Student: The target is a DUF2867 domain-containing protein from Alphaproteobacteria: MLIDKYIPSFQFSEQHSLEINAQASNVLRAAINYQPDNDSIIRAAIVIREFPNKFIDHIKRNSFPVKRPFSLRNFILLDHLEDHEVVFGLAGRFWQADYGQVLLQDRKDFMRFNDHGAAKLALNFSVERLGNNRTRLATETRVCCLDVEANRKFTPYWYLIRPVSGLIRRRMLATIGRMAMVS

The starting binder is a nanobody: QVQLVESGGGLVQAGGSLRLSCAASGRDSLLAIMAWFRQAPGKEREFVAAVRLLGFRTYADSVKGRFTISRDNAKNTVFLQMNSLKPEDTAVYYCAATNNFGFSAEEDYYSYWGQGTQVTVSS

The two are predicted to dock like this:
Amino acid sequence: MLIDKYIPSFQFSEQHSLEINAQASNVLRAAINYQPDNDSIIRAAIVIREFPNKFIDHIKRNSFPVKRPFSLRNFILLDHLEDHEVVFGLAGRFWQADYGQVLLQDRKDFMRFNDHGAAKLALNFSVERLGNNRTRLATETRVCCLDVEANRKFTPYWYLIRPVSGLIRRRMLATIGRMAMVS
Amino acid sequence: QVQLVESGGGLVQAGGSLRLSCAASGRDSLLAIMAWFRQAPGKEREFVAAVRLLGFRTYADSVKGRFTISRDNAKNTVFLQMNSLKPEDTAVYYCAATNNFGFSAEEDYYSYWGQGTQVTVSS
Repeated sequence: MLIDKYIPSFQFSEQHSLEINAQASNVLRAAINYQPDNDSIIRAAIVIREFPNKFIDHIKRNSFPVKRPFSLRNFILLDHLEDHEVVFGLAGRFWQADYGQVLLQDRKDFMRFNDHGAAKLALNFSVERLGNNRTRLATETRVCCLDVEANRKFTPYWYLIRPVSGLIRRRMLATIGRMAMVS
Repeated sequence: QVQLVESGGGLVQAGGSLRLSCAASGRDSLLAIMAWFRQAPGKEREFVAAVRLLGFRTYADSVKGRFTISRDNAKNTVFLQMNSLKPEDTAVYYCAATNNFGFSAEEDYYSYWGQGTQVTVSS
């Protein structure tokens, strides 16, 4: 798996899969072209999650807004194996109100990132041919906390968000599947 | 660090065609999205077209049906075929690229920019 190249060691992971009646190349293409910002339920979940951040910004002495709201658009492309797998990356302090966002431009920024108290995240989409126009689409998220402090802070956050994260990922795969079947 | 270099700009009569190209050079990195923007004199820079790594192409309404974007992933090169050119298409055309996952027509999402190439359409 390409994801092993980017996060070979991790403390947290989440995996989901869906069987889709489409060719593997069409499924992976749909996954690469997926636009989460167009999904009304995912957008609603993001708005609800960010409401406390906007309230905190209003109260802060400097009254500065959150500089970069969380968005799946902040993932960067790390790697791609044609007709098999695509890998995206993100870094930050995801348990913080503003996610402690780190702006990465490329794969090398991701690999070099080693800030204390922070974490790296990789997300893949992979496809497996099942035969006769059927494909298994899988997604794996891996989180590597870069030190003990990050692990301690991320752990309660991880377990708090797991039910919502699971629902969002299953909806994401279903949407990608529909995109792949209409091509 | 990625550098983008545009070519193919010039002067053309209305109704004519031009093909712009933009080569990405530098380190061996995949670019998730390559795009073209343009800026006419006295106007803000505006989105023209984008193409993702394996595909979906997006066009501004003002150029749909006339412009075609394509990319060669092996060479990290994007092309803009501009047909049926109008004087209103006169602008500096900028190549842009990003590794960000989601598409955006907003220039803030693009990490890499070329210096631009002039396209002038005479009537």

How does it sit on the target?

Tutor: Nothing here is measured; both the structures and the outcomes are computed predictions. Numbering runs sequentially along each chain, with no antibody scheme. The binder's CDR1 rests on target L77, D79 and K108, and its CDR2 meets the target helix around R29 to N33. In CDR3, binder N99 and F101 form backbone hydrogen bonds with target L77 and F75.

Student: Binder R52, in CDR2, hydrogen-bonds to the backbone of target N33 and lies against N33 and Q35. Explain what R52->Y does to binding.

Tutor: It is predicted to impair binding severely. The variant cannot be placed reliably on the target, so its contacts are unknown. A rigid tyrosine probably cannot match arginine's flexible reach to the target backbone.

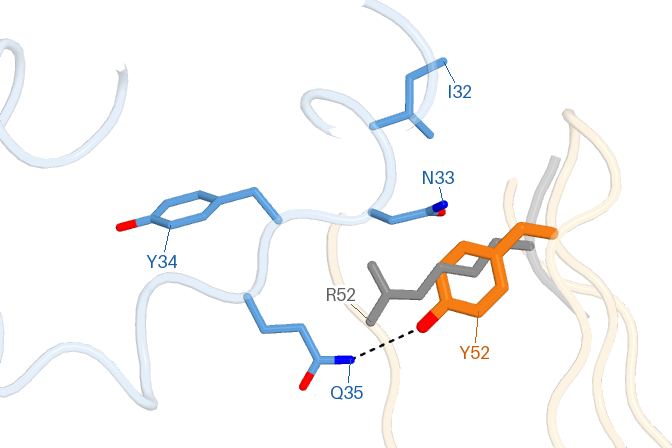
R52->Y, with the old side chain gray, the new one orange, and target I32, N33, Y34 and Q35 blue. In every panel, a dashed line is a polar contact in that particular model; the text counts only contacts that most of the models share.

Student: Binder R27, in CDR1, touches target K108, another positive residue. Does the R27->Q variant bind more tightly than the parent sequence?

Tutor: No, about as tightly, by prediction. Glutamine only grazes K108, so relief from repulsion may be offset by lost contact. R27 stays.

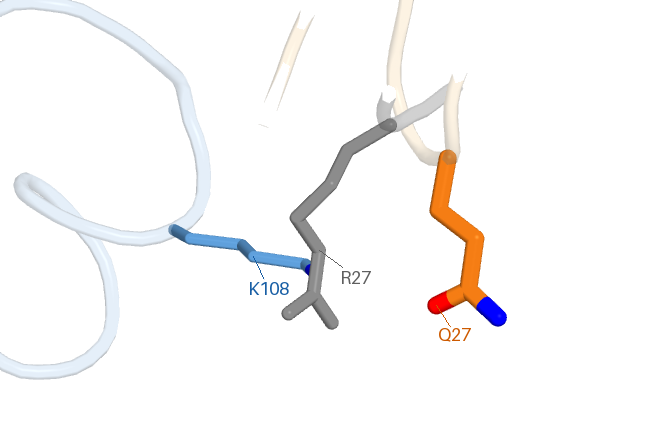
R27->Q beside target K108.

Student: Binder L30, also in CDR1, rests on target L77 and D79. Does the L30->W variant bind more tightly or more loosely?

Tutor: More loosely, the prediction says, and no dependable pose emerges. Tryptophan may be too bulky to lie against this target strand.

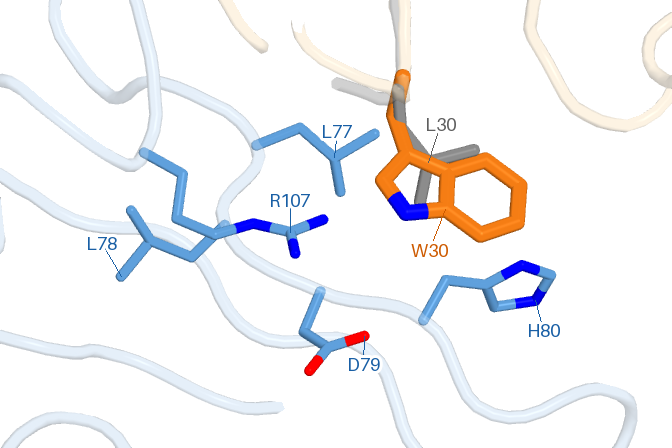
L30->W with target L77, L78, D79 and H80.

Student: Besides its backbone bond, binder F101 contacts target Y34, P36, L72, F75 and F88. Should I expect F101->V to boost binding?

Tutor: No, expect little change. Valine keeps the backbone bond and touches target F75, I76, L77 and F88. Those hydrophobic contacts may make up for the ones lost with the ring. The mutation is not kept.

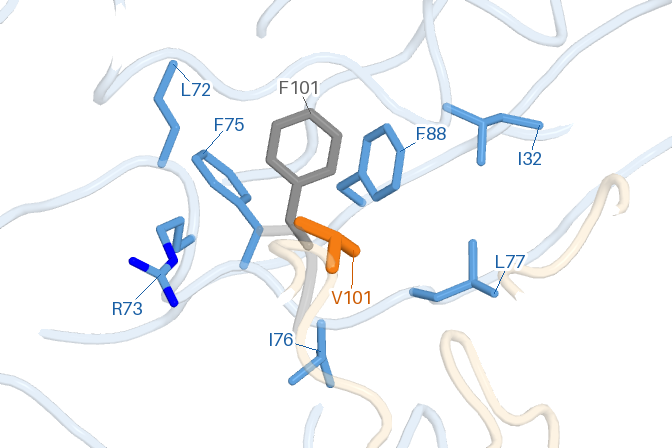
F101->V among target F75, I76, L77 and F88.

Student: Binder G102, in CDR3, has no consistent target contact. Report the expected outcome of G102->E.

Tutor: Likely comparable to the parent sequence, which stays. Glutamate reaches target P36, L72 and R73 and hydrogen-bonds to the R73 backbone. But it sits near the negative target D37, and binder F101 loses target Y34, so gains and costs may cancel.

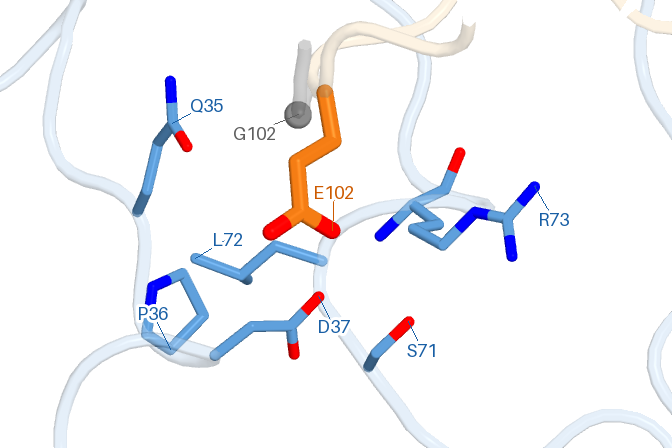
G102->E near target P36, D37, L72 and R73.

Student: At that same glycine, tell me plainly whether G102->F helps or harms binding.

Tutor: It helps greatly in the prediction, and this variant becomes the parent sequence. The ring settles against target P36, L72, F75 and F88. Binder F101 trades target Y34 for L77, and binder R52 gains a hydrogen bond to the target I32 backbone, among other shifts. The likely reason is that phenylalanine covers a hydrophobic patch that glycine leaves open, without glutamate's charge.

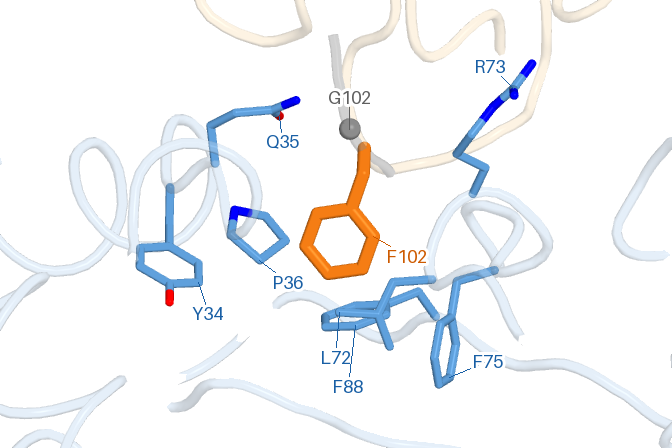
G102->F with target P36, L72, F75 and F88.

Student: With binder F102 on those four target residues, explain what F102->L does.

Tutor: It sharply impairs predicted binding. Leucine touches target Q35, P36, L72 and R73 but misses F75 and F88, and binder L54 and F101 each lose a contact. Hydrophobicity alone seems insufficient; the ring's size and flatness probably matter.

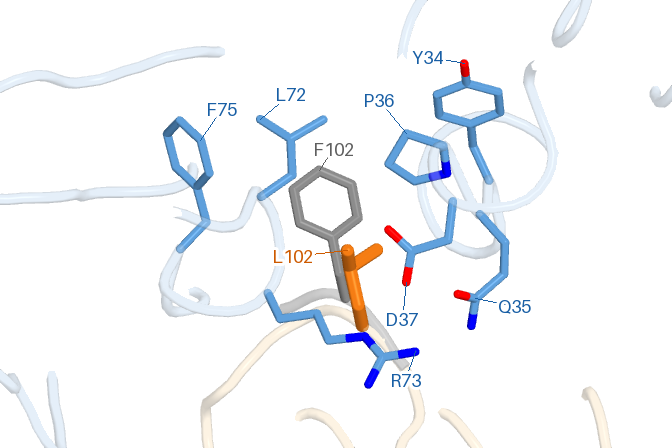
F102->L near target Q35, P36, L72 and R73.

Student: Binder L54, in CDR2, nestles against target R29, I32 and H80. Does the L54->D variant bind more tightly than the parent sequence?

Tutor: No, it is predicted to bind far less tightly, with no trustworthy pose. Although target R29 offers an opposite charge, this spot probably needs a nonpolar group against I32, and burying aspartate there would be costly.

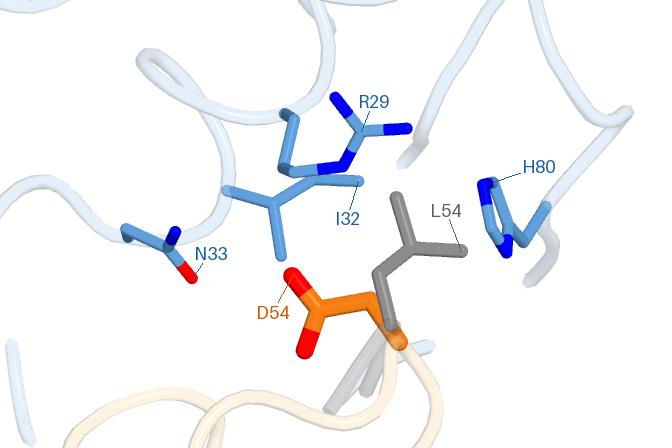
L54->D with target R29, I32, N33 and H80.

Student: Back at binder F102, on target P36, L72, F75 and F88, does F102->R make binding tighter or looser?

Tutor: Much looser, as modelled. No convincing placement is found, but a charge on that hydrophobic patch is a plausible cause.

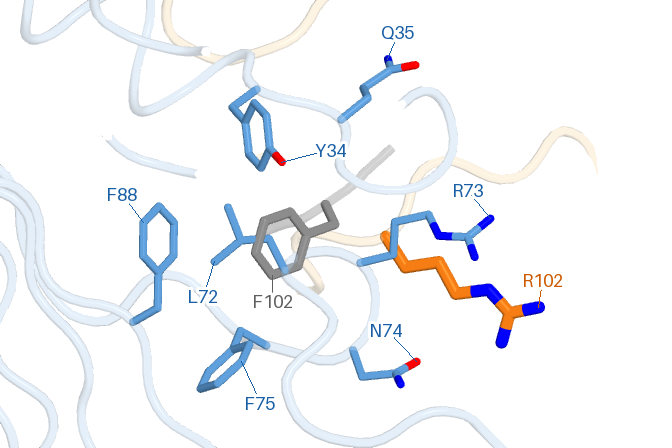
F102->R among target L72, R73, F75 and F88.

Student: Binder F56, in CDR2, now lies against target R29 and N33. Should I expect a boost from F56->L?

Tutor: No, expect about the same binding. Leucine keeps N33 and loses R29, suggesting that the ring's contact with R29 adds little. The parent sequence stands.

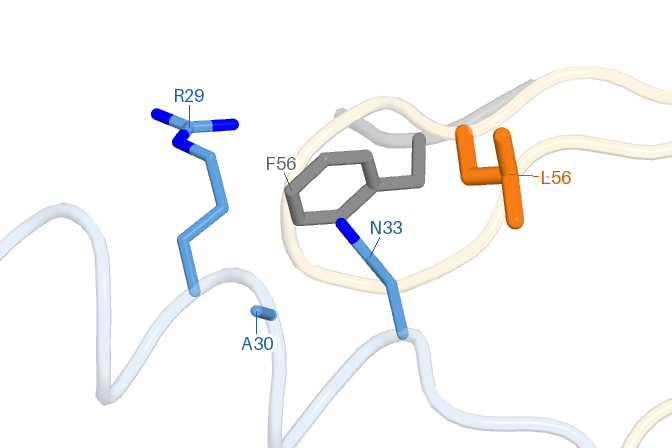
F56->L beside target R29, A30 and N33.

Student: Binder F101 now touches target I32, F75, L77, V86 and F88, and retains its backbone bond to F75. Report the expected outcome of F101->W.

Tutor: Likely improved, and the mutation joins the parent sequence. Tryptophan keeps that bond, adds hydrogen bonding to the backbone at target A31 and I32, and contacts Y34, F75, F88, L123 and F125. Its binder neighbour F102 gains target Y34 while giving up L72 and F75. The larger ring probably fills the pocket more fully, with its NH supplying a donor that phenylalanine lacks.

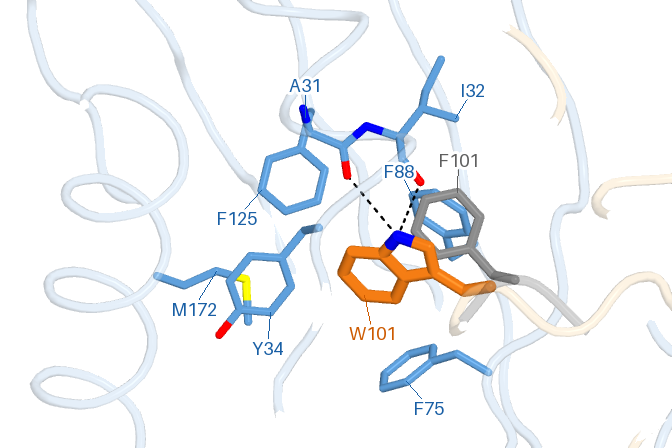
F101->W among target A31, I32, Y34, F75, F88 and F125.

Student: Returning to binder F56, against target R29 and N33, tell me plainly whether F56->D helps or harms.

Tutor: It helps predicted binding and is carried forward. Aspartate touches only N33, just as leucine does, so the contacts do not explain the gain. A negative charge may suit the surroundings of target R29, though no salt bridge appears.

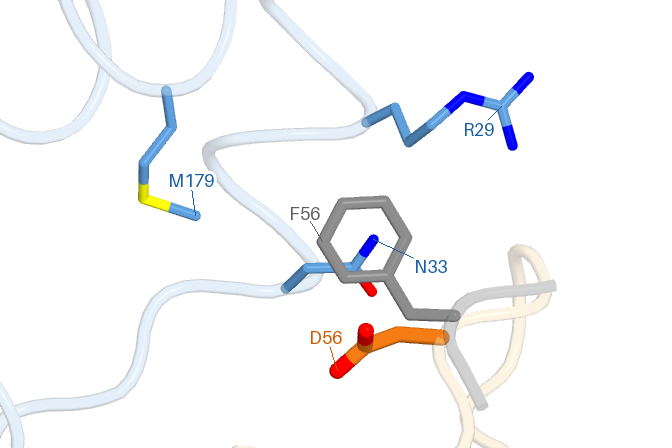
F56->D with target R29, N33 and M179.

Student: Binder W101 sits in its largely aromatic pocket, bonded to the backbone at target A31 and I32. Explain what W101->I does.

Tutor: It badly impairs computed binding. Isoleucine keeps the backbone bond to target F75 and touches F75, I76, L77 and F88, as valine does. The A31 and I32 bonds disappear, and binder R52 and F103 lose hydrogen bonds too. A small side chain can apparently match phenylalanine in the starting design, yet cannot replace tryptophan's reach and donor here.

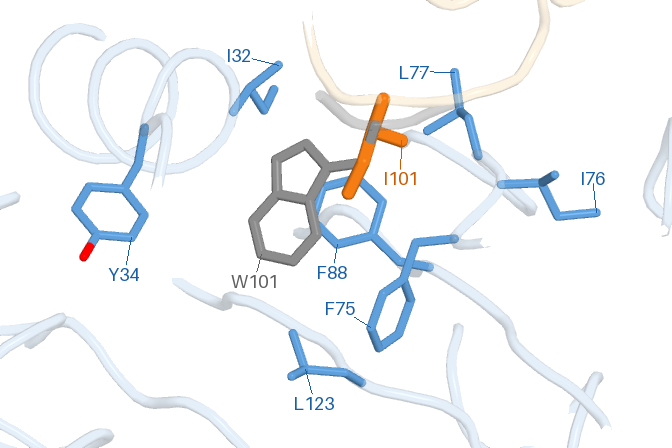
W101->I among target F75, I76, L77 and F88.

Student: Binder D108, in CDR3, hydrogen-bonds through its backbone to target R68. Does the D108->E variant bind more tightly?

Tutor: No, it is expected to bind about as tightly, and D108 stays. Glutamate makes no lasting target contact, which suggests that the bond is dispensable.

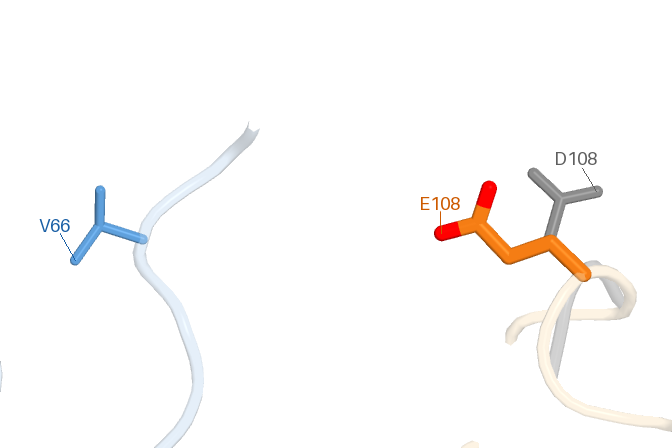
D108->E with target V66.

Student: Binder L30 now rests only on target L77. Is binding tighter or looser with L30->I?

Tutor: Neither; it is modelled to bind about as well, so L30 stays. Isoleucine still covers L77, with a few contacts shifting elsewhere. Unlike tryptophan, it preserves leucine's size, which may explain the tolerance.

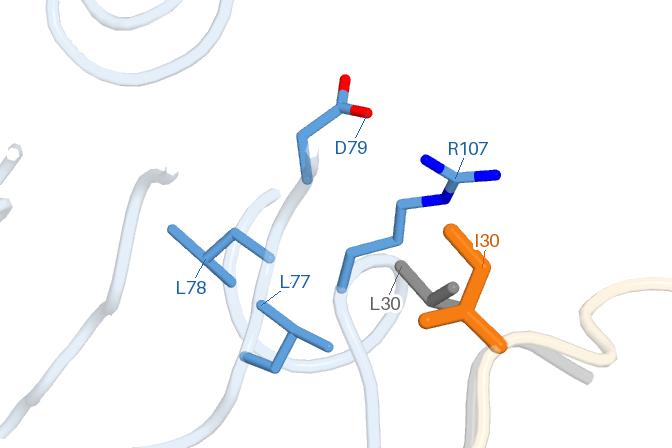
L30->I near target L77, L78, D79 and R107.

Student: Binder R27 still sits against target K108. Should I expect R27->P to boost binding?

Tutor: No, expect no real change, and R27 remains. Proline has no stable target contact, and binder D108 loses its bond to target R68. As with glutamine, the inference is that this position contributes little.

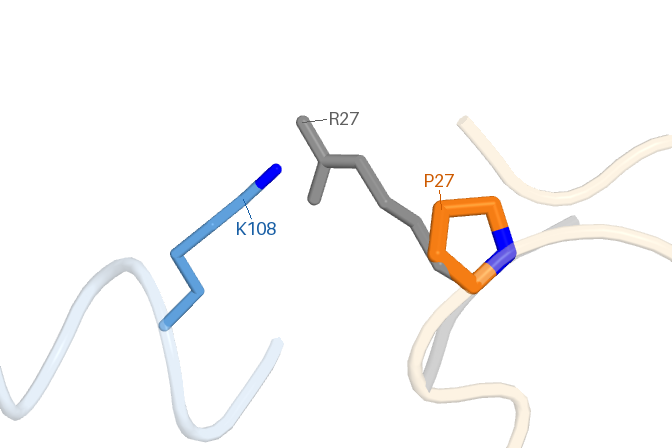
R27->P beside target K108.

Student: Binder Y110, in CDR3, only brushes target R68. Report the expected outcome of Y110->S.

Tutor: Likely much impaired. Serine just skims target Q105. Despite a few new contacts elsewhere, binder R52 loses its hydrogen bonds to the backbone of target I32, N33 and Y34. Tyrosine's own target contact cannot explain this; it may brace the binder's loops so that R52 is well positioned.

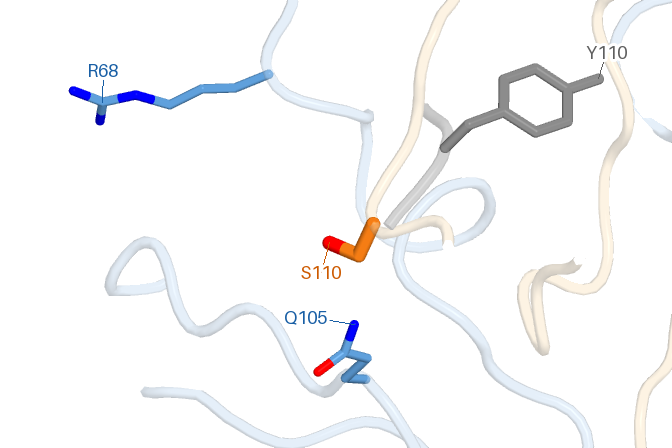
Y110->S with target R68 and Q105.

Student: Binder D108 has that backbone bond to target R68. Tell me plainly whether D108->Y helps or harms.

Tutor: Neither, really, in the prediction, so it is not kept. Tyrosine lies against target R68 and P69, and binder L30 regains target D79. With three different side chains faring alike, position 108 seems permissive.

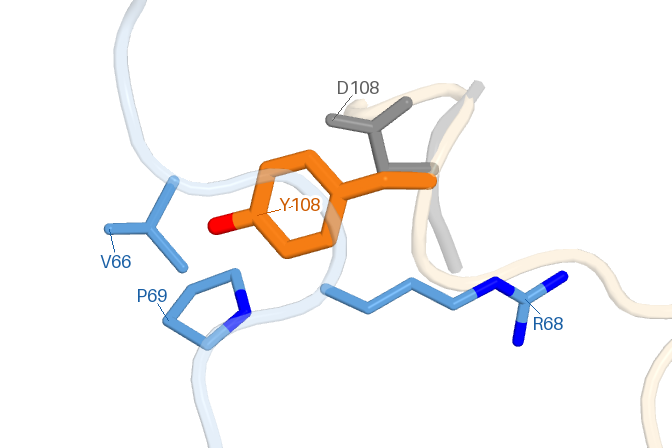
D108->Y near target V66, R68 and P69.

Student: Which design comes out best overall?

Tutor: The one carrying G102->F, F101->W and F56->D. It has a confidently modelled interface and is predicted to bind far better than the start. Its sequence is: QVQLVESGGGLVQAGGSLRLSCAASGRDSLLAIMAWFRQAPGKEREFVAAVRLLGDRTYADSVKGRFTISRDNAKNTVFLQMNSLKPEDTAVYYCAATNNWFFSAEEDYYSYWGQGTQVTVSS

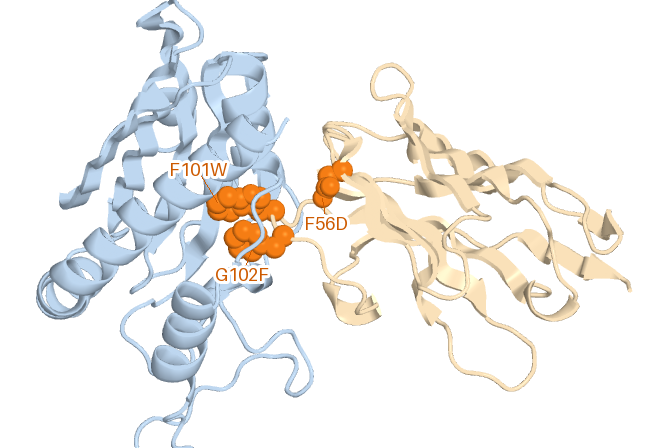
The final complex, with the target pale blue, the binder pale orange, and the changed binder side chains D56, W101 and F102 as orange spheres.

Student: What does this target want from a binder?

Tutor: The predictions favor two adjacent aromatic residues in CDR3. Binder W101 fills the pocket lined by target Y34, F75, F88, L123 and F125 while hydrogen-bonding to the backbone, and binder F102 covers the neighbouring surface around target P36.

In CDR2, they favor binder R52 for bonding to the target backbone from I32 to Y34, and nonpolar binder L54 against target R29, I32 and H80. Aspartate is preferred to phenylalanine at binder position 56, for uncertain reasons. They also favor a medium aliphatic residue at binder position 30 and keeping binder Y110, despite its slight target contact. Binder positions 27 and 108 tolerate the mutations tried.

On the binder, the predictions argue against shrinking W101 or Y110, replacing F102 with leucine or arginine, swapping R52 for tyrosine, putting a negative charge at 54, or crowding position 30 with a bulky ring.